User: My target is a DUF1330 domain-containing protein from Alphaproteobacteria, and my binder is a 65-residue minibinder. What is the site like?

Target sequence: MGATVIVQAKIKDAEKLAEYSKAAGGTVAEHGGAFTLRAPVLENLTGNVDIDRFVMIEFPDADTARGWYQSAEYQALIPIRDEAAFMVFSLVETT

Starting binder: SIEEVKRDVERIDSLIKKLKEEPLDPDEKDVYILEGVALLRKNKKYISEEYYRKALDILREIQKQ

Predicted structure:
């Protein structure tokens, strides 16, 4: 069954986020992932979550998604990721 | 604060200029649009509705390119 990684991000440094995003996008593609959503939050209709952006990345299955996240090439990007934004990653089943 | 709102508005205007004038790859473009929208949302109740609508429309038009 398919899996999706859902990312919530609060910007800290936009230029570093751009650098991170370019490199991270390559690692997603290398592991068979595809972005299905990259969108800014326009407003919170209810609730109070301090998040600027949602990203959804579809993978063939949860093991593939874990493999991507745990890969050496993705893990190497975490230092710049953490300077660029506060991010929460959630792995969910999608079918 | 008034100074924070002014700084954020200046940043929004700077981001729009950058998005229109500089060669940006898709990831840079997405992130600068994201920052612009975030700053607009943060400051929505402190800026004019006309400015908010106009700036948001510009960012959305750039995103479609």
């Amino acid at each position: 069954m398919g899996a999706t990684v859902i990312v919530q991000a609060k910007i800290k440094d936009a230029e570093k986020l751009a650098e991170y995003s370019k490199a991270a996008g390559g690692t997603v593609a290398e592991h068979g992932g595809a972005f299905t959503l990259r969108a800014p939050v326009l407003e919170n209709l209810t609730g109070n979550v301090d998040i600027d952006r949602f990203v959804m990345i579809e993978f063939p299955d949860a093991d593939t998604a874990r493999g991507w996240y745990q890969s050496a090439e993705y893990q190497a990007l975490i230092p710049i990721r953490d300077e660029a934004a506060f991010m929460v990653f959630s792995l969910v089943e999608t079918t | 604060s008034i100074e924070e709102v002014k700084r954020d508005v200046e940043r929004i205007d700077s981001l729009i200029k950058k998005l229109k004038e500089e060669p940006l790859d898709p990831d840079e473009k997405d992130v600068y649009i994201l920052e612009g929208v975030a700053l607009l949302r943060k400051n929505k109740k402190y800026i004019s509705e006309e400015y908010y609508r106009k700036a948001l429309d510009i960012l959305r038009e750039i995103q479609k390119q």

Reply: It spans a helical face of the target, from Ala14 to Gly25, and neighboring strands and loops bearing Arg38, Pro40, Leu42, Asp52 and Arg53. The binder meets it mainly through its second helix. All structures here are computed, so every binding effect is a prediction, not a measurement.

User: Does binding survive D27Y+V31Y+L34Q intact?

Reply: No, predicted binding weakens sharply, with no reliable pose. The starting design's Asp27 pairs with target Arg38, while its Val31 and Leu34 cover target Leu17 and Ile11, respectively. Added bulk or polarity may disrupt this fit.

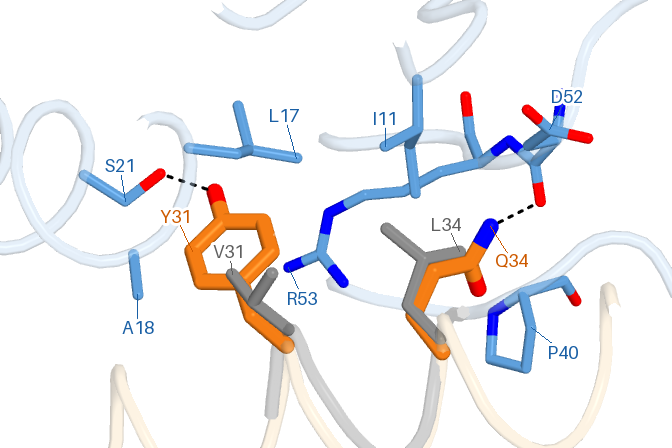
V31Y+L34Q near target Ile11, Leu17 and Pro40, with old side chains gray, new ones orange and target residues blue. Only one of the repeated predictions is pictured each time, with dashes for its possible hydrogen bonds; only those that persist from model to model count as bonds in the text.

User: Compared with the starting design, does L34V bind better?

Reply: Yes, predicted binding improves, making this the working design. Valine keeps leucine's contacts with target Ile11, Pro40, Asp52 and Arg53. The smaller side chain may let the helix settle more comfortably, as neighboring contacts shift too.

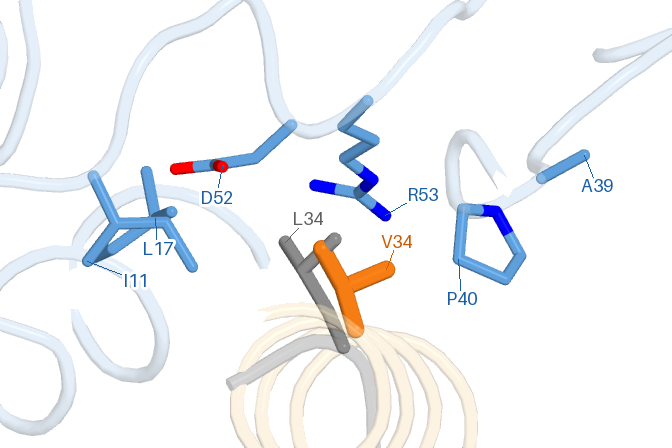
L34V near target Ile11, Pro40, Asp52 and Arg53.

User: Does R41N+L56V represent an improvement?

Reply: No, a predicted regression. Binder Asn41 hydrogen-bonds to the target backbone at Val41 and Leu42 but lacks arginine's salt bridge to target Asp52. Position 56 also loses its faint contact with target Leu42. Either could contribute.

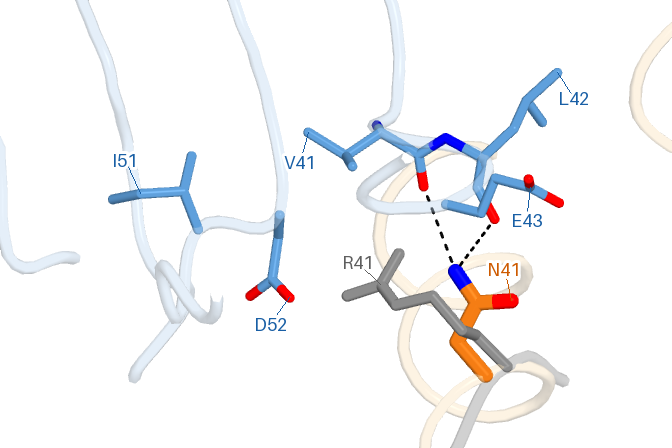
R41N near target Val41, Leu42 and Asp52.

User: Does binding hold up with E28Y+D30E?

Reply: Yes, it is predicted to improve, and both replacements enter the working design. Binder Tyr28 keeps the contact with target Ala18 but drops Lys22. Binder Glu30 trades a salt bridge with target Arg38 for one with Arg53, perhaps through its longer reach, while packing against Arg38. Binder Tyr32 also gains a hydrogen bond to target Glu15. Neither replacement can take sole credit.

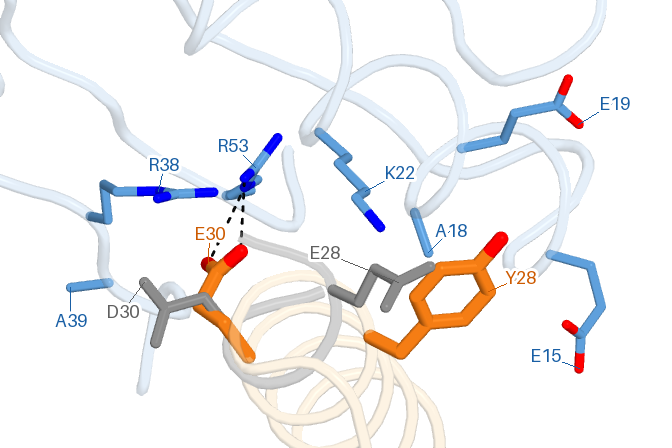
E28Y+D30E near target Ala18, Arg38 and Arg53.

User: Against the working design, does E30D+Y32F+A38L bind better?

Reply: No, predicted binding declines steeply, and no dependable pose emerges. The mutant shortens the acid reaching target Arg53, removes the hydroxyl available to target Glu15, and adds bulk against target Asp52. Any of these might hurt.

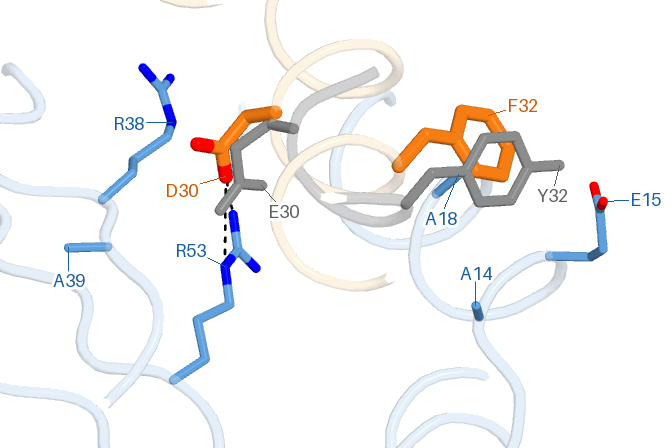
E30D+Y32F near target Glu15, Arg38 and Arg53.

User: Is Y28F+V31W+R41M an improvement?

Reply: No, a large predicted regression. Binder Phe28 adds target Glu15 to its contacts, and binder Trp31 reaches target Ile11, Ser21 and Arg53. However, binder Met41 cannot keep arginine's bonds to target Asp52 and the Ile51 backbone, and binder Asp27 loses its salt bridge to target Arg38. The extra packing apparently fails to compensate.

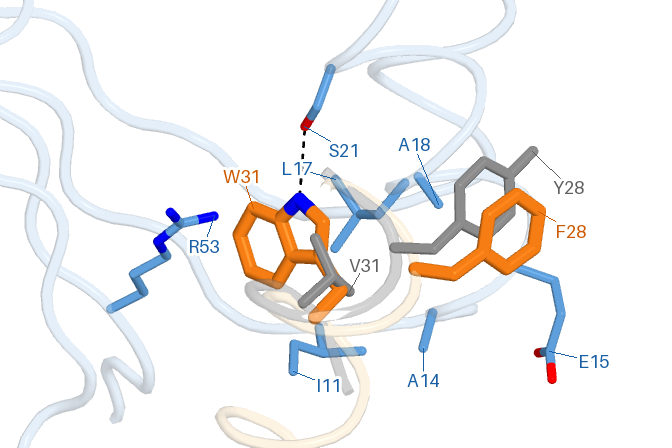
Y28F+V31W near target Ile11, Ala18 and Ser21.

User: Does binding survive K54E?

Reply: Yes, predicted binding is about the same, and the working design keeps lysine. Neither side chain at this third-helix position steadily touches the target, which probably explains why reversing the charge matters little.

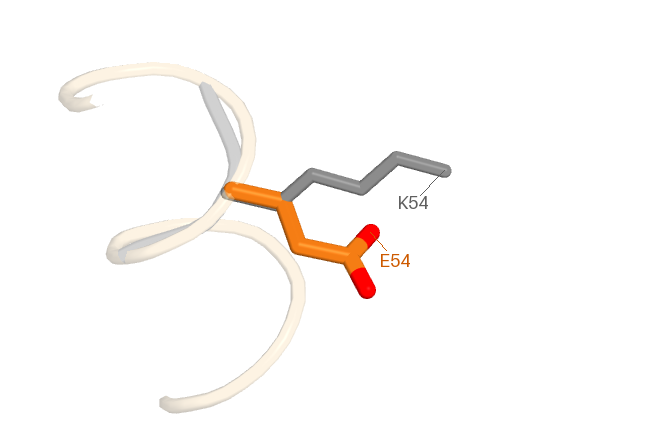
K54E, with no target residue close enough to draw.

User: Does D27E+Y28S+R41H bind better than the working design?

Reply: No, predicted binding falls sharply. Binder Glu27 still lies against target Ser21 and Lys22 but loses the Arg38 salt bridge. The binder's small Ser28 only grazes target Ala18, and its His41 scarcely reaches target Leu42, so the interface thins at both ends.

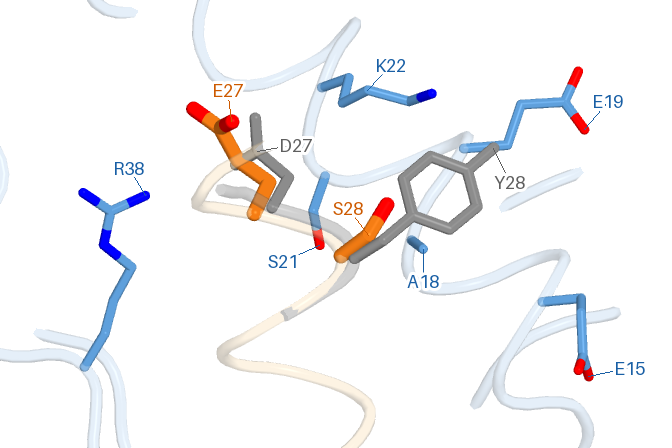
D27E+Y28S near target Ala18, Lys22 and Arg38.

User: Is R41H alone an improvement?

Reply: No, a predicted regression. Arginine packs against target Val41 and Leu42, hydrogen-bonds to the Ile51 backbone and pairs with Asp52. Histidine, shorter and mostly neutral, merely brushes Leu42. The previous mutant's larger drop suggests its other replacements add a cost.

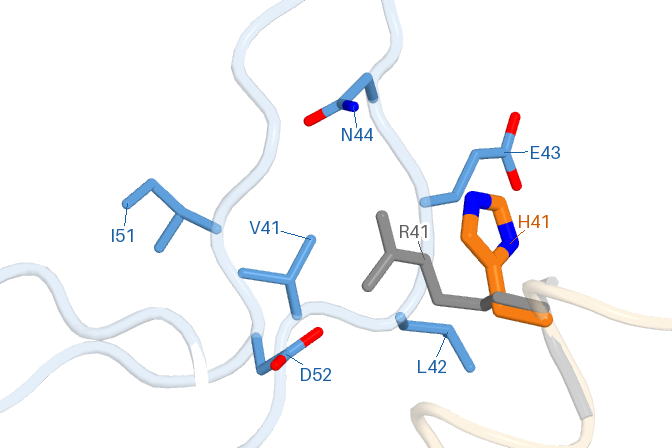
R41H near target Val41, Leu42, Ile51 and Asp52.

User: Does binding come through E30D+Q63F intact?

Reply: No, it is predicted to weaken. Binder Asp30 keeps glutamate's contacts, and binder Phe63 covers target Arg38, Ala39 and Pro40, where glutamine hardly touches Pro40. These local contacts don't explain the decline, though the binder's Asp25 and Asp27 lose packing against target Lys22.

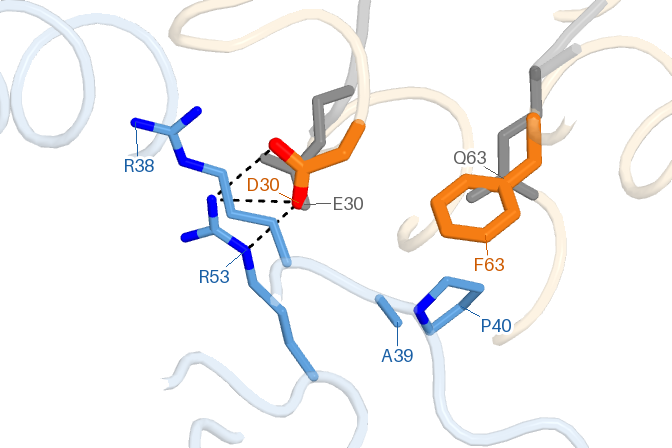
E30D+Q63F near target Arg38, Pro40 and Arg53.

User: Compared with the working design, does E30V+R41W bind better?

Reply: No, predicted binding is far poorer, with no credible pose. The mutant removes the binder's charged partners for both Arg53 and Asp52 on the target, and hydrophobic side chains probably suit those spots poorly.

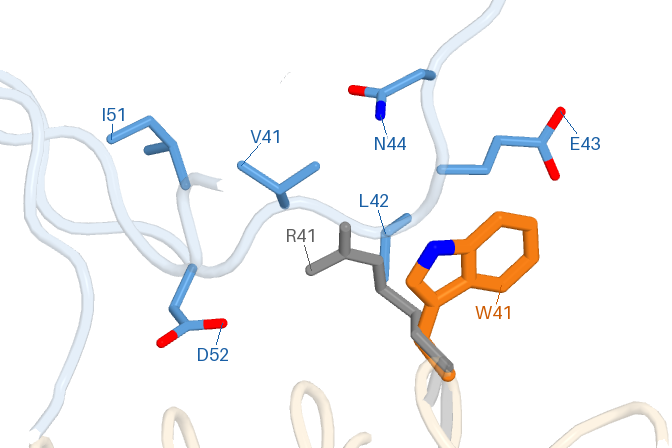
R41W near target Leu42, Ile51 and Asp52.

User: Does D27F+E35D+R60M represent an improvement?

Reply: Yes, a predicted improvement, and all three join the working design. Binder Phe27 gives up the salt bridge to target Arg38 but packs against it, keeps Ser21 and Lys22, and reaches Gly25 and Phe35. Binder Asp35 and Met60 retain contact with target Ala14 and Leu42, respectively, while binder Arg41 loses its salt bridge to target Asp52. The ring's broader packing plausibly drives the gain, though it is never tested alone.

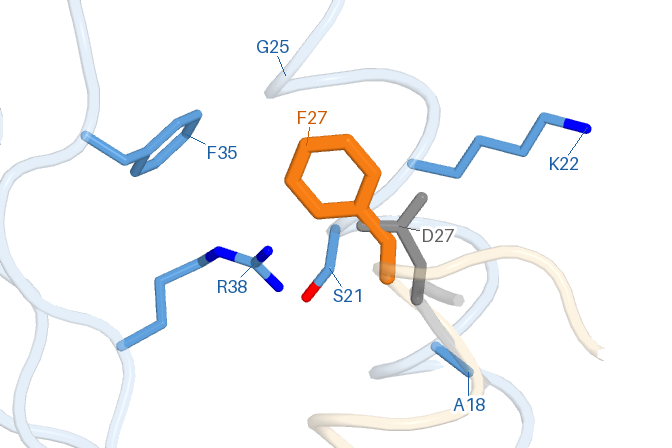
D27F near target Ser21, Lys22, Gly25, Phe35 and Arg38.

User: Does binding survive D25G+V37P+L56R?

Reply: No, it weakens greatly in the prediction, leaving no trustworthy pose. Glycine removes a salt bridge to target Lys22, and arginine puts a charge near target Leu42. Proline, replacing the valine against target Pro40, may distort the binding helix.

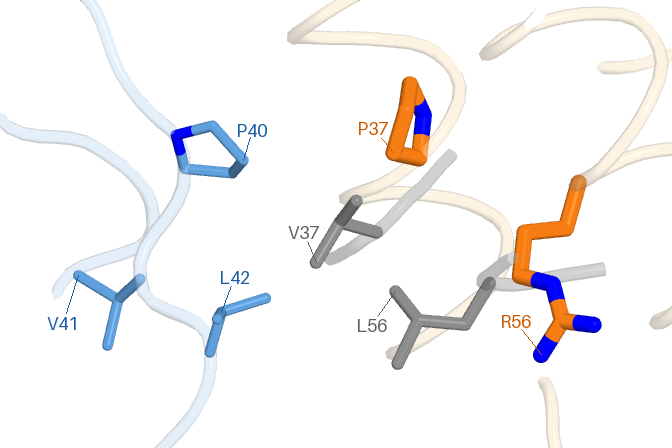
V37P+L56R near target Pro40, Val41 and Leu42.

User: Does P23D+E30D+V34L bind better than the working design?

Reply: No, predicted binding declines markedly. Binder position 23 makes no steady contact either way. Binder Glu30 pairs with both Arg38 and Arg53 on the target, whereas aspartate keeps only Arg38. Leucine regains target Ile11, but its earlier comparison with valine suggests it may still be a liability.

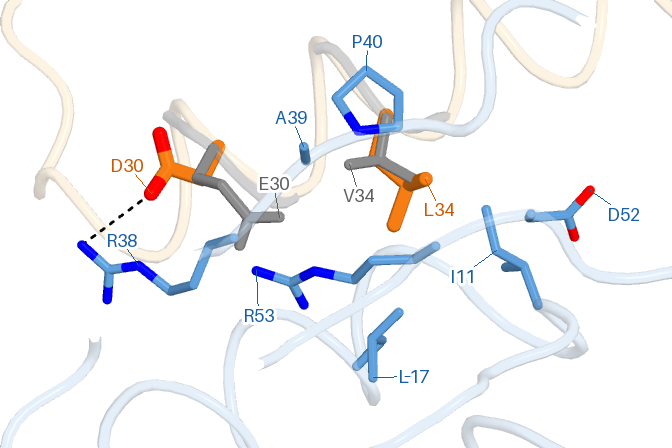
E30D+V34L near target Ile11, Arg38 and Arg53.

User: Is F27V+V34F an improvement?

Reply: No, a large predicted regression. Binder Val27 picks up target Ala18 but loses Gly25, Phe35 and Arg38. Binder Phe34 shifts from target Asp52 toward Arg38 and Ala39, possibly displacing binder Glu30, whose salt bridge to target Arg53 disappears.

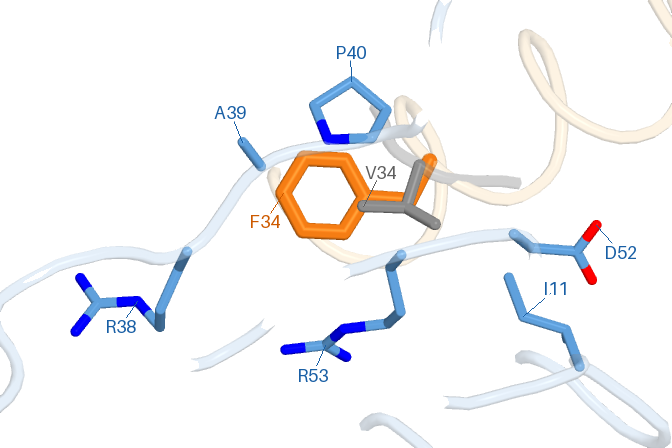
V34F near target Arg38, Pro40 and Arg53.

User: Does binding stay intact with P26N+R41Q?

Reply: No, it is predicted to weaken greatly. Binder Gln41 keeps the hydrogen bond to the target's Val41 backbone but swaps the Ile51 bond for one to Leu42. Binder Asn26 loses proline's slight touch on target Arg38, and neighboring Phe27 loses target Phe35, perhaps because the start of the helix loosens.

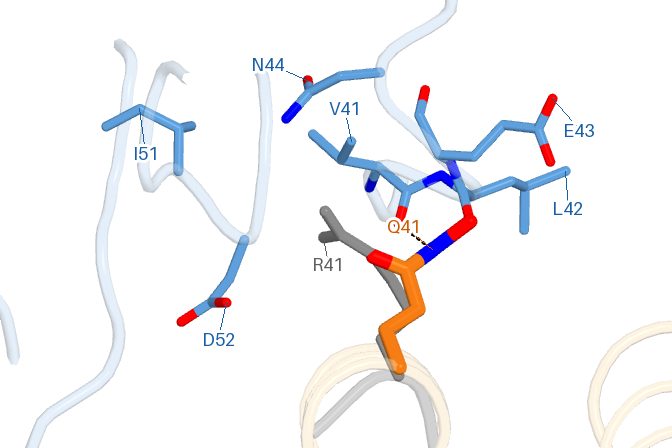
R41Q near target Val41, Leu42 and Ile51.

User: Against the working design, does E30Q+V31M+Y32H bind better?

Reply: No, predicted binding drops steeply, without a convincing pose. Glutamine removes the charge facing target Arg38 and Arg53, methionine may crowd target Leu17 and Ala18, and histidine may miss tyrosine's hydrogen bond to target Glu15.

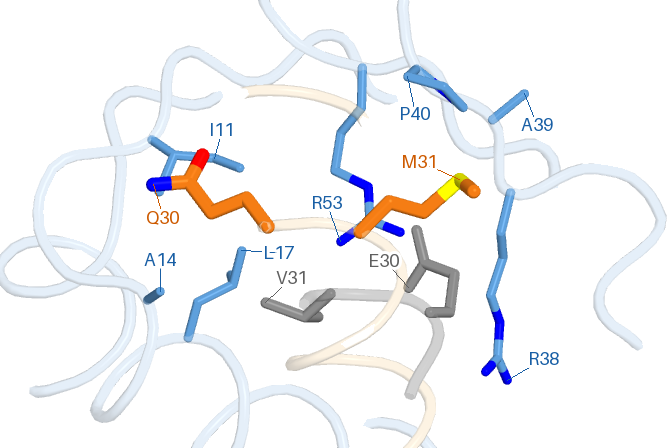
E30Q+V31M near target Leu17, Arg38 and Arg53.

User: Which design is best overall?

Reply: The one carrying D27F+E28Y+D30E+L34V+E35D+R60M. It has a confidently modeled interface and is predicted to bind far better than the starting design.

Final binder: SIEEVKRDVERIDSLIKKLKEEPLDPFYKEVYIVDGVALLRKNKKYISEEYYRKALDILMEIQKQ

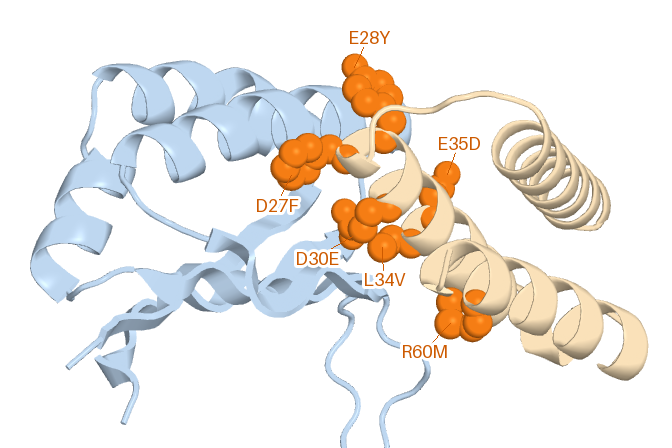
The final complex, with the target pale blue, the binder pale orange and side chains that differ from the start as orange spheres.

User: What does this target want from a binder?

Reply: The predictions favor a second helix combining aromatic, compact and charged side chains. On the binder, that means Phe27 across target Ser21, Lys22, Gly25 and Phe35; Tyr28 over target Ala18; and Tyr32 hydrogen-bonding to target Glu15. Small side chains appear to suit the middle, with binder Val31 against target Leu17, and binder Val34, Val37 and Ala38 around target Pro40 and Asp52.

They also favor binder Glu30 between target Arg38 and Arg53, binder Asp25 beside target Lys22, and binder Arg41 reaching the target backbone at Val41 and Ile51. Every mutant replacing that arginine fares worse.

The predictions argue against bulk at binder positions 31, 34 and 38, shortening or neutralizing Glu30, and proline in the middle of the helix. The preferences for Val34 and Arg41 rest partly on single replacements, while the others come from combined changes and are less certain.